# Fitting a nanobody to a charged helical face of a MarR regulator

The site on this target, a bacterial MarR family EPS-associated transcriptional regulator, posed a problem of mixed chemistry. Its helices presented arginine, lysine and glutamate beside small hydrophobic side chains. Covering such a surface strips water from charged groups, so a binder had to offer them partners while also fitting their nonpolar stems.

Target sequence: MVPKEHSLQILKRLAADPKLSQRALAKELGISVGKTNYCLRALMEKGLVKTGNFRNSDNKLAYVYLLTPQGLEEKARLTVEFLKIKLSEYEALRAEIEELHQDAKAVALESPVEPIPSSLEKVASPQEQL

Starting nanobody (VHH): EVQLLESGGGLVQPGGSLRLSCAASGRTSGIDSMAWFRQAPGKERELVSEIDKNGSTDYADSVKGRFTISRDNSKNTLYLQMNSLKPEDTAVYYCNALVRSGRRFKDYWGQGTLVTVSS

Co-folded model of the target and the binder:
């Protein structure tokens, strides 16, 4: 089964660039060419993507991947689904950041320029690592 | 705006050898990898071999041990040494360059060179 995230990424990229090769697609997705081929074949078996050889006045043969009407509908559906997922992740992250801000205030983070006795200042600068 | 020109195709008997060449010109500095593809009559185009900018190579299982990809960076030329050729290797062989632009990649293709393996 093709992961829904890979399905959306593939459908989006082919909608924008029908001539995109499997090698280019694999590099952009960060997966193997073999996995990319498997995903593309699965999308074609579901009727979401079709291939074609397009001939124009300058080029004898151009190989393209086109979204079918069902493929465009699936792209739209997955876009909404992943938008909801990403918004949920964003809200969780925002809440965690707010908690860290409150924790930092409670700990009263030492000032980066806190007073340092002269003798300790000769040994090391505080706040050197992150 | 990368141009690719293949040469070296022809007719050869089973068990024979051929060496394909592909000269790259134009804005070649962005080339991330180069490859040979082939397309037999009635079949989809398939990857034969690839070499990346670091010299790492990869081969389709059907050609491992028989074909050797190499690249001369000083001449921007890609080679495919094909040994122990079989009738099933008959195809049009295409040179490909994968060019990086930011986080996007674009393929450039040559016109193809015909290899026929037949007695």
């Amino acid at each position: 089964m093709v992961p829904k995230e890979h399905s959306l990424q593939i459908l989006k990229r082919l909608a924008a660039d029908p001539k995109l090769s499997q090698r280019a697609l694999a590099k952009e997705l960060g997966i193997s060419v073999g996995k990319t081929n498997y995903c593309l074949r699965a999308l074609m078996e579901k009727g979401l993507v079709k291939t074609g050889n397009f001939r124009n006045s300058d080029n004898k043969l151009a190989y393209v991947y086109l979204l079918t009407p069902q493929g465009l509908e699936e792209k739209a559906r997955l876009t909404v689904e992943f938008l909801k997922i990403k918004l949920s992740e964003y809200e969780a992250l925002r809440a965690e950041i707010e908690e860290l801000h409150q924790d930092a205030k409670a700990v009263a983070l030492e000032s980066p320029v806190e007073p340092i006795p002269s003798s300790l200042e000769k040994v090391a600068s505080p706040q050197e690592q992150l | 705006e990368v141009q690719l020109l293949e040469s070296g195709g022809g007719l050869v008997q089973p068990g024979g050898s051929l060496r394909l060449s592909c000269a790259a010109s134009g804005r070649t500095s962005g080339i991330d990898s180069m490859a040979w593809f082939r397309q037999a009559p009635g079949k989809e185009r398939e990857l034969v071999s690839e070499i990346d900018k670091n010299g790492s190579t990869d081969y389709a299982d059907s050609v491992k041990g028989r074909f050797t990809i190499s690249r001369d960076n000083s001449k921007n030329t890609l080679y495919l040494q094909m040994n122990s050729l079989k009738p099933e290797d008959t195809a049009v062989y295409y040179c490909n360059a994968l060019v990086r632009s930011g986080r996007r990649f674009k393929d450039y293709w040559g016109q193809g060179t015909l290899v026929t393996v037949s007695s």

Numbering runs sequentially along each chain, without an antibody scheme. No affinities were measured; every structure and outcome here is a prediction.

In the starting model, target Arg23 was surrounded by the binder's Ser33, Phe37, Glu50, Asn96, Leu98 and Asp107. Binder Asp32 paired with target Lys27, while CDR3 reached along the helix to target Glu28. A script chose the replacements, making each mutant from the best design so far.

## 1. p.Leu98Asp

The p.Leu98Asp mutant was predicted to come out behind the starting design. Leu98, in CDR3, had rested against target Arg23, Ala24 and Lys27, and with aspartate the binder could not be placed reliably. An acid looked reasonable beside basic residues, but the leucine probably served their aliphatic stems and the alanine methyl.

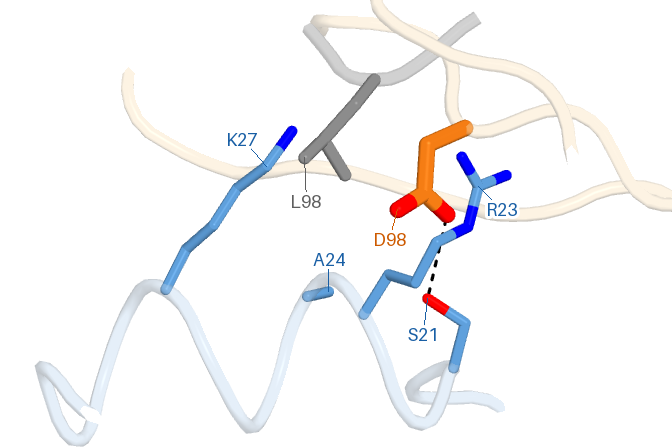
Binder p.Leu98Asp beside target Ser21, Arg23, Ala24 and Lys27, with the old side chain gray, the new one orange and target residues blue. Dashes in these pictures mark polar contacts in a single prediction; the text counts only contacts that most of the models share.

## 2. p.Arg104Gly

With p.Arg104Gly in place, predicted binding fell. This CDR3 arginine had formed a salt bridge with target Glu28 and leaned against target Arg13, despite their like charges. The mutant gave no dependable complex. Glycine removed any repulsion, but presumably lost more by surrendering the bridge and loosening the loop.

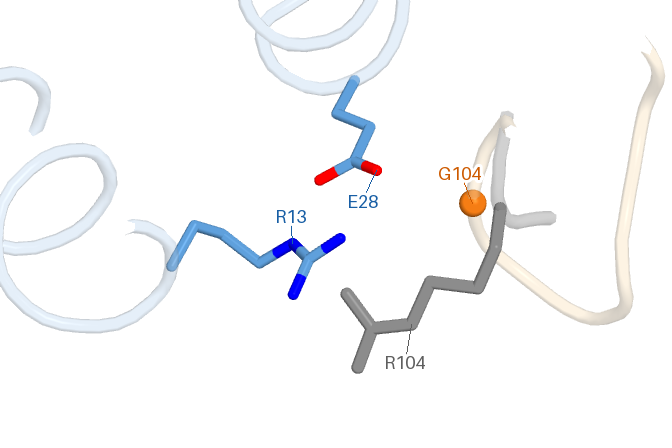
Binder p.Arg104Gly near target Arg13 and Glu28.

## 3. p.Leu98Trp

When p.Leu98Trp was introduced, modelled binding declined. Tryptophan kept the position largely nonpolar, yet no convincing arrangement replaced leucine's fit against target Arg23, Ala24 and Lys27. Together with the aspartate result, this suggested that both size and hydrophobicity mattered here.

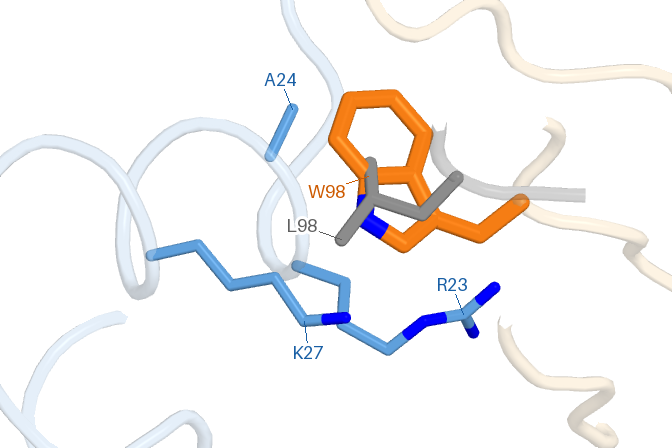
Binder p.Leu98Trp against target Arg23, Ala24 and Lys27.

## 4. p.Phe105Glu

The p.Phe105Glu replacement compromised predicted affinity. Phe105, in CDR3, had covered target Ala24 and Lys27 and made a backbone hydrogen bond to target Glu28. The mutant's placement was uncertain. Glutamate could in principle have kept that bond, but it removed the ring and brought negative charge near Glu28, either of which may have hurt.

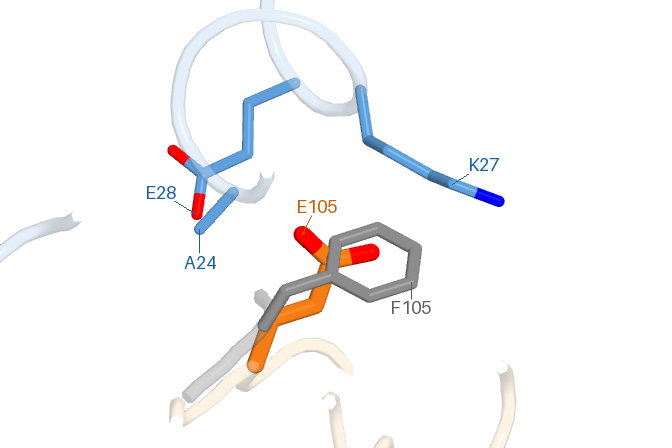
Binder p.Phe105Glu, overlaid on the earlier pose, with target Ala24, Lys27 and Glu28.

## 5. p.Asp32Tyr

Per the model, p.Asp32Tyr moved binding upward, and this mutant became the best design so far. In CDR1, the salt bridge to target Lys27 gave way to tyrosine lying against that lysine, plausibly along its methylene chain.

Elsewhere, binder Ala35 met target Arg23, and framework Gln39 hydrogen-bonded to target Asn53 and touched target Tyr63. Binder Asp107 lost its salt bridge to Arg23. The gain may therefore have reflected a wider resettling of the interface.

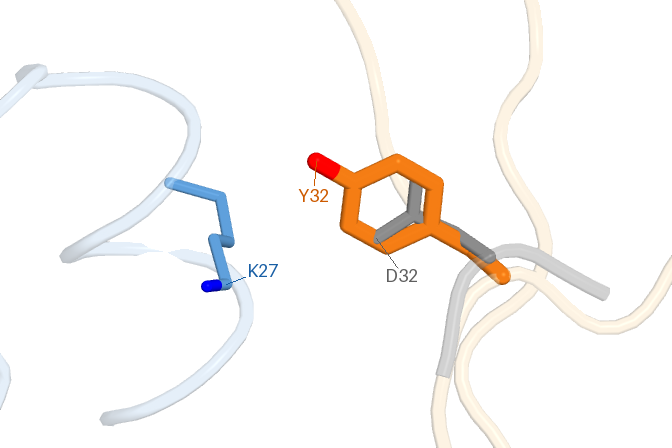
Binder p.Asp32Tyr beside target Lys27.

## 6. p.Leu98Tyr, p.Phe105Leu and p.Asp107Gly

Combining p.Leu98Tyr, p.Phe105Leu and p.Asp107Gly was expected to leave the mutant far behind the Tyr32 design. In that design, Leu98 had contacted target Arg23 and Ala24, Phe105 had spanned Ala24, Lys27 and Glu28, and Asp107 had hydrogen-bonded to target Ser21, including its backbone. No trustworthy complex emerged. Crowding, loss of a ring and loss of hydrogen bonds were all possible causes within CDR3.

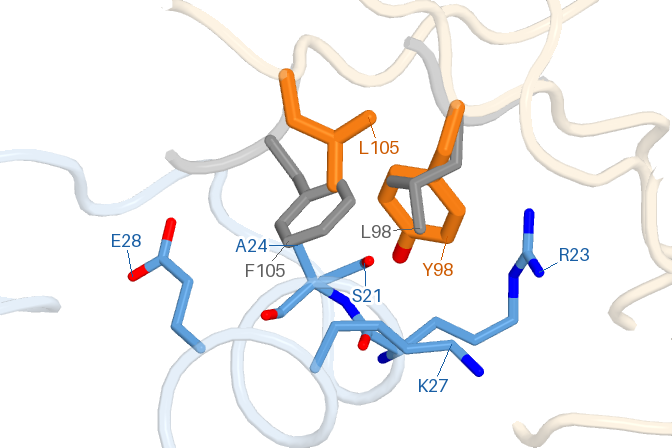
Binder p.Phe105Leu and p.Leu98Tyr, superposed on the earlier pose, with target Ser21, Arg23, Ala24, Lys27 and Glu28.

## 7. p.Glu50Trp

With p.Glu50Trp in place, computed binding fell steeply. Glu50, in CDR2, had lain against target Arg23 and formed a salt bridge with it, whereas the mutant had no well-defined docking. Since binder Asp107 had already disengaged from Arg23, this replacement probably left the arginine short of a countercharge.

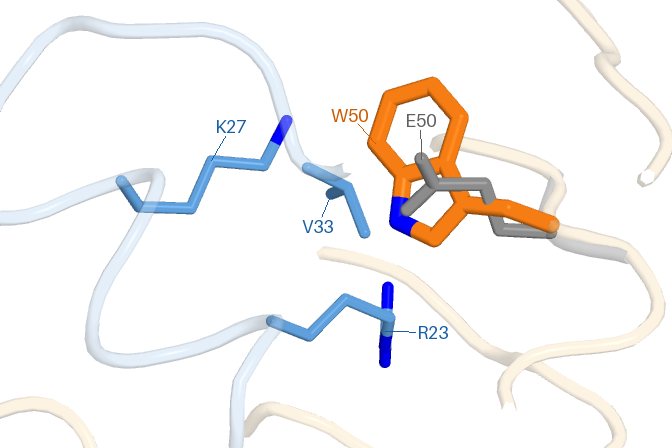
Binder p.Glu50Trp, placed on the earlier pose, near target Arg23, Lys27 and Val33.

## 8. p.Ala35Val, p.Glu50Ile and p.Leu98Ile

When p.Ala35Val, p.Glu50Ile and p.Leu98Ile were introduced together, predicted binding declined sharply. All three original residues had touched target Arg23, and the mutant could not be positioned with any assurance. Surrounding a guanidinium with beta-branched hydrocarbon while removing its acidic partner seemed a likely cause, though the individual effects were inseparable.

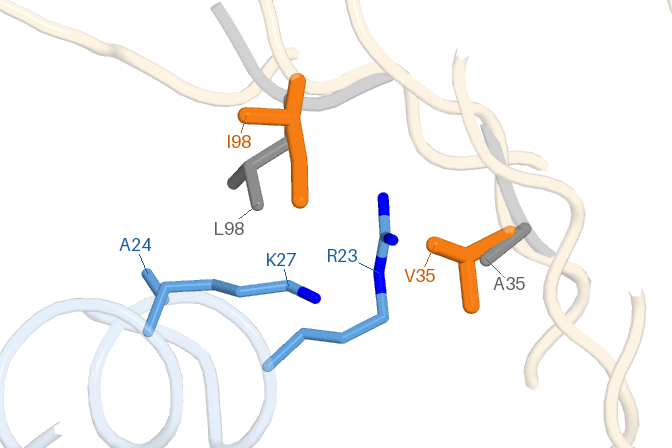
Binder p.Leu98Ile and p.Ala35Val, overlaid on the earlier pose, with target Arg23, Ala24 and Lys27.

## 9. p.Arg104Glu

The p.Arg104Glu replacement severely compromised predicted affinity. Reversing the charge might have suited target Arg13, but it turned the attraction to target Glu28 into a potential repulsion, and no reliable complex resulted. As with glycine, arginine's reach and positive charge appeared to outweigh its awkward neighbor.

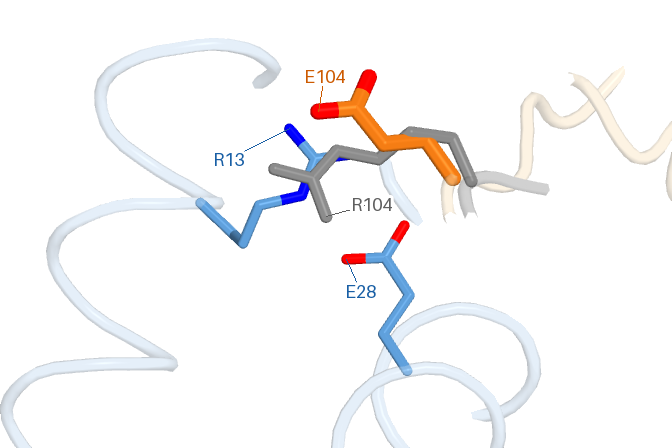
Binder p.Arg104Glu with target Arg13 and Glu28.

## 10. p.Tyr32Phe, p.Leu98Tyr and p.Arg104Phe

In the model, p.Tyr32Phe, p.Leu98Tyr and p.Arg104Phe together moved binding far downward, leaving the binder's position unresolved. Phenylalanine retained a ring for target Lys27, but tyrosine enlarged the side chain facing target Arg23 and Ala24, and the charged partner for target Glu28 was gone. Positions 98 and 104 had already proved sensitive, so this said little about the Tyr32 hydroxyl.

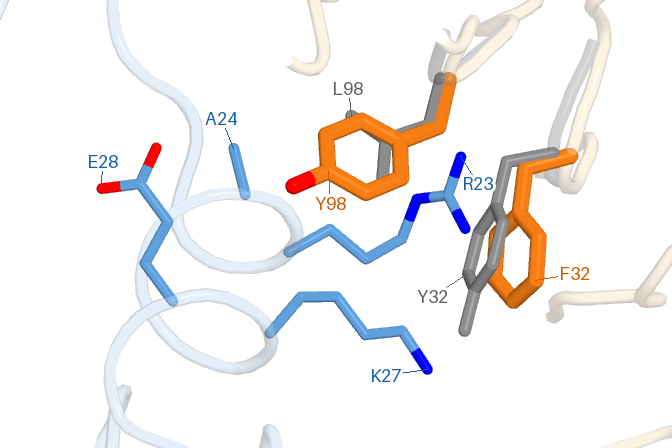
Binder p.Leu98Tyr and p.Tyr32Phe, superposed on the earlier pose, with target Arg23, Ala24, Lys27 and Glu28.

## 11. p.Ala35Asp, p.Leu98Ala and p.Arg104His

A mutant carrying p.Ala35Asp, p.Leu98Ala and p.Arg104His was predicted to finish well behind the best design so far. It placed an acid where Ala35 had touched target Arg23, shortened the leucine beside target Ala24, and offered target Glu28 a shorter, mostly neutral histidine. With no credible complex to inspect, none of these could be blamed alone.

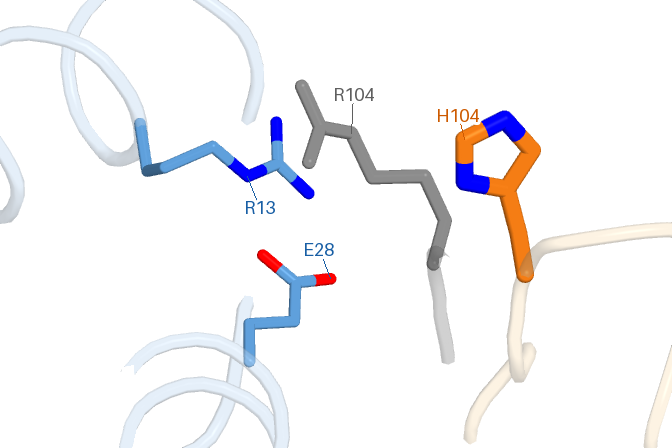
Binder p.Arg104His, placed on the earlier pose, near target Arg13 and Glu28.

## 12. p.Tyr32Asp, p.Ala35Asp and p.Glu50Trp

With p.Tyr32Asp, p.Ala35Asp and p.Glu50Trp in place, predicted binding rose, and all three were carried forward. The restored Asp32 regained its salt bridge to target Lys27. Asp35 kept alanine's contact with target Arg23 and added a salt bridge, while Trp50 lay against both Arg23 and target Val33. These came at the expense of binder Asn96's hydrogen bond to Arg23 and binder Arg104's salt bridge to target Glu28, so that bridge was apparently dispensable here.

Trp50 alone had been strongly disfavored. My reading was that Asp35 took over the countercharge, freeing position 50 to supply an aromatic surface. No mutant isolated that pair from the reversion at 32, however.

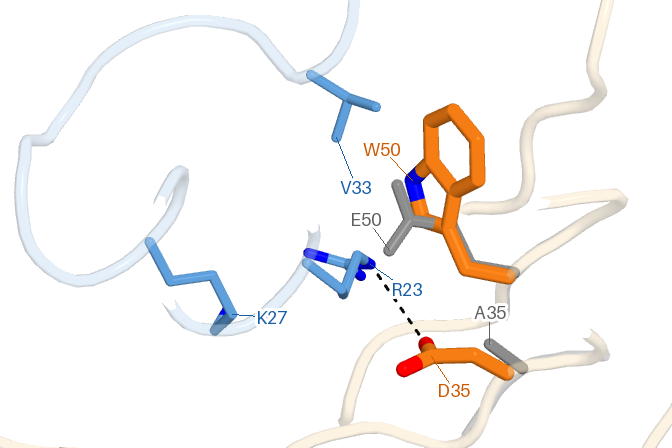
Binder p.Glu50Trp and p.Ala35Asp with target Arg23, Lys27 and Val33.

## 13. p.Ser33Trp, p.Phe105Gln and p.Asp107His

When p.Ser33Trp, p.Phe105Gln and p.Asp107His were introduced into that design, modelled binding declined markedly. Ser33 had only grazed target Arg23 and Lys27, Phe105 had rested on Lys27 and Glu28, and Asp107 had held target Ser21. The mutant did not dock convincingly. Added bulk in CDR1, the missing ring or disrupted hydrogen bonding could each have contributed.

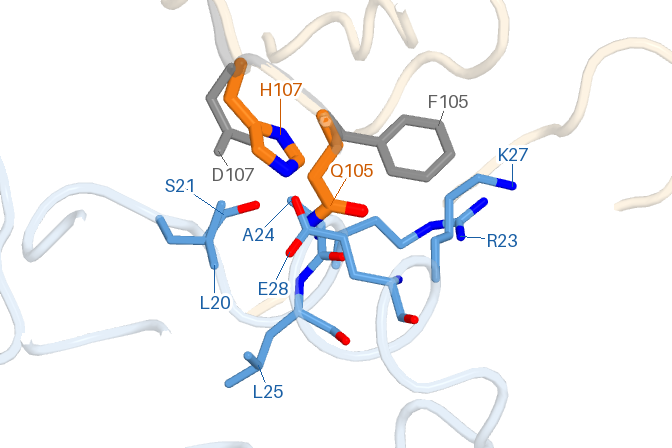
Binder p.Phe105Gln and p.Asp107His, overlaid on the earlier pose, along target Leu20, Ser21, Arg23, Ala24, Leu25, Lys27 and Glu28.

## 14. p.Phe105His

The p.Phe105His replacement greatly weakened predicted affinity. Histidine kept a flat ring where phenylalanine had met target Lys27 and Glu28, yet the complex became indeterminate. Aromaticity alone seemed insufficient, perhaps because imidazole is smaller and more polar.

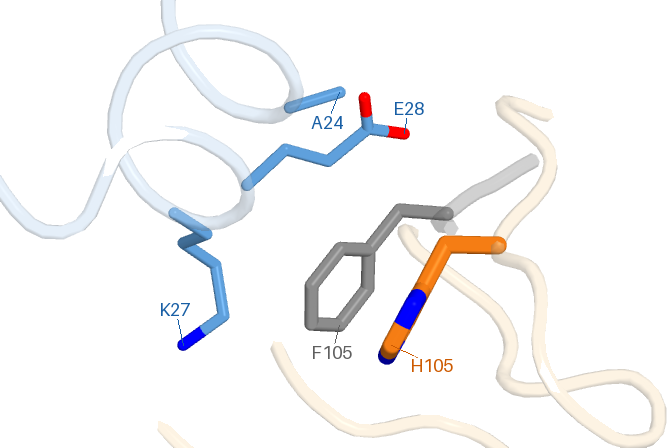
Binder p.Phe105His, superposed on the earlier pose, with target Ala24, Lys27 and Glu28.

## 15. p.Phe105Tyr

According to the model, p.Phe105Tyr moved binding upward, and it was kept. Tyrosine preserved the contacts with target Lys27 and Glu28, including the backbone hydrogen bond, and recovered contact with target Ala24. Binder Arg104 re-formed its salt bridge to Glu28, and binder Glu44 exchanged contact with target Met44 for Thr51. The six-membered ring probably maintained the fit, but no hydrogen bond from the hydroxyl appeared to explain the gain.

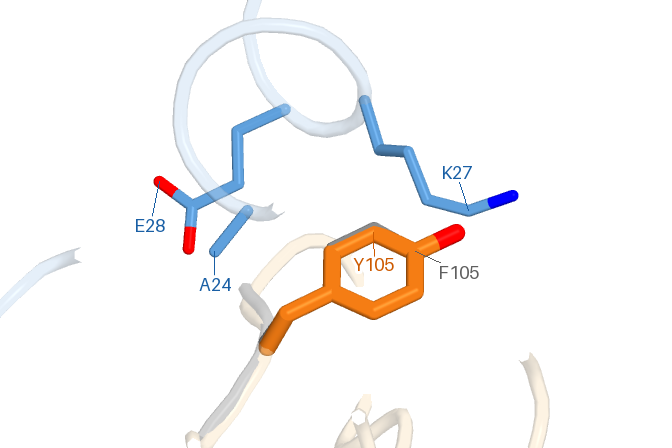
Binder p.Phe105Tyr against target Ala24, Lys27 and Glu28.

## What this target asked of a binder

The best design overall carried p.Ala35Asp, p.Glu50Trp and p.Phe105Tyr, with position 32 back at aspartate. It was predicted to bind far better than the start, although confidence in its interface was only moderate.

Final nanobody: EVQLLESGGGLVQPGGSLRLSCAASGRTSGIDSMDWFRQAPGKERELVSWIDKNGSTDYADSVKGRFTISRDNSKNTLYLQMNSLKPEDTAVYYCNALVRSGRRYKDYWGQGTLVTVSS

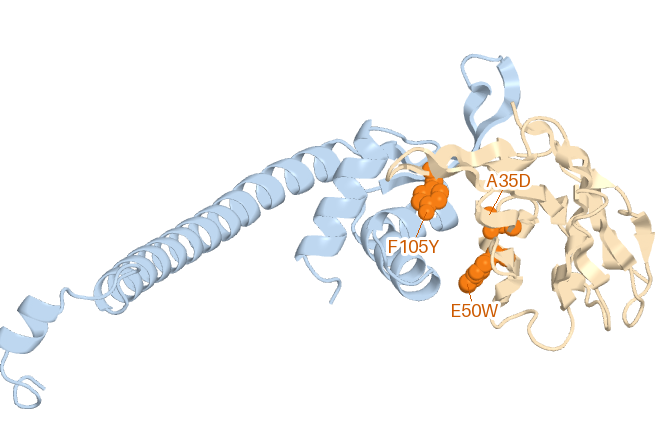
The final complex, with the target pale blue, the binder pale orange and side chains differing from the start as orange spheres.

The predictions favored giving target Arg23 both a countercharge and nonpolar cover. Binder Asp35 and Asp52 supplied the charge, Ser33 a hydrogen bond, and Trp50 and Leu98 the cover. Target Lys27 paired with Asp32 and Asp52, although tyrosine had been preferred at 32 in an earlier background.

In CDR3, the models favored leucine at 98, arginine at 104 facing target Glu28, and tyrosine or, next best, phenylalanine at 105. Asp107 held target Ser21, but was never changed alone. Untested framework contacts extended the interface, with binder Gln39 and Arg45 at target Tyr63, Glu44 at Arg41, Leu47 at Val33 and Trp109 at Ser21.

The predictions argued against an acid or a bulky ring at 98, glycine or charge reversal at 104, and glutamate or histidine at 105. They also disfavored removing the acid at 50 without supplying another for target Arg23.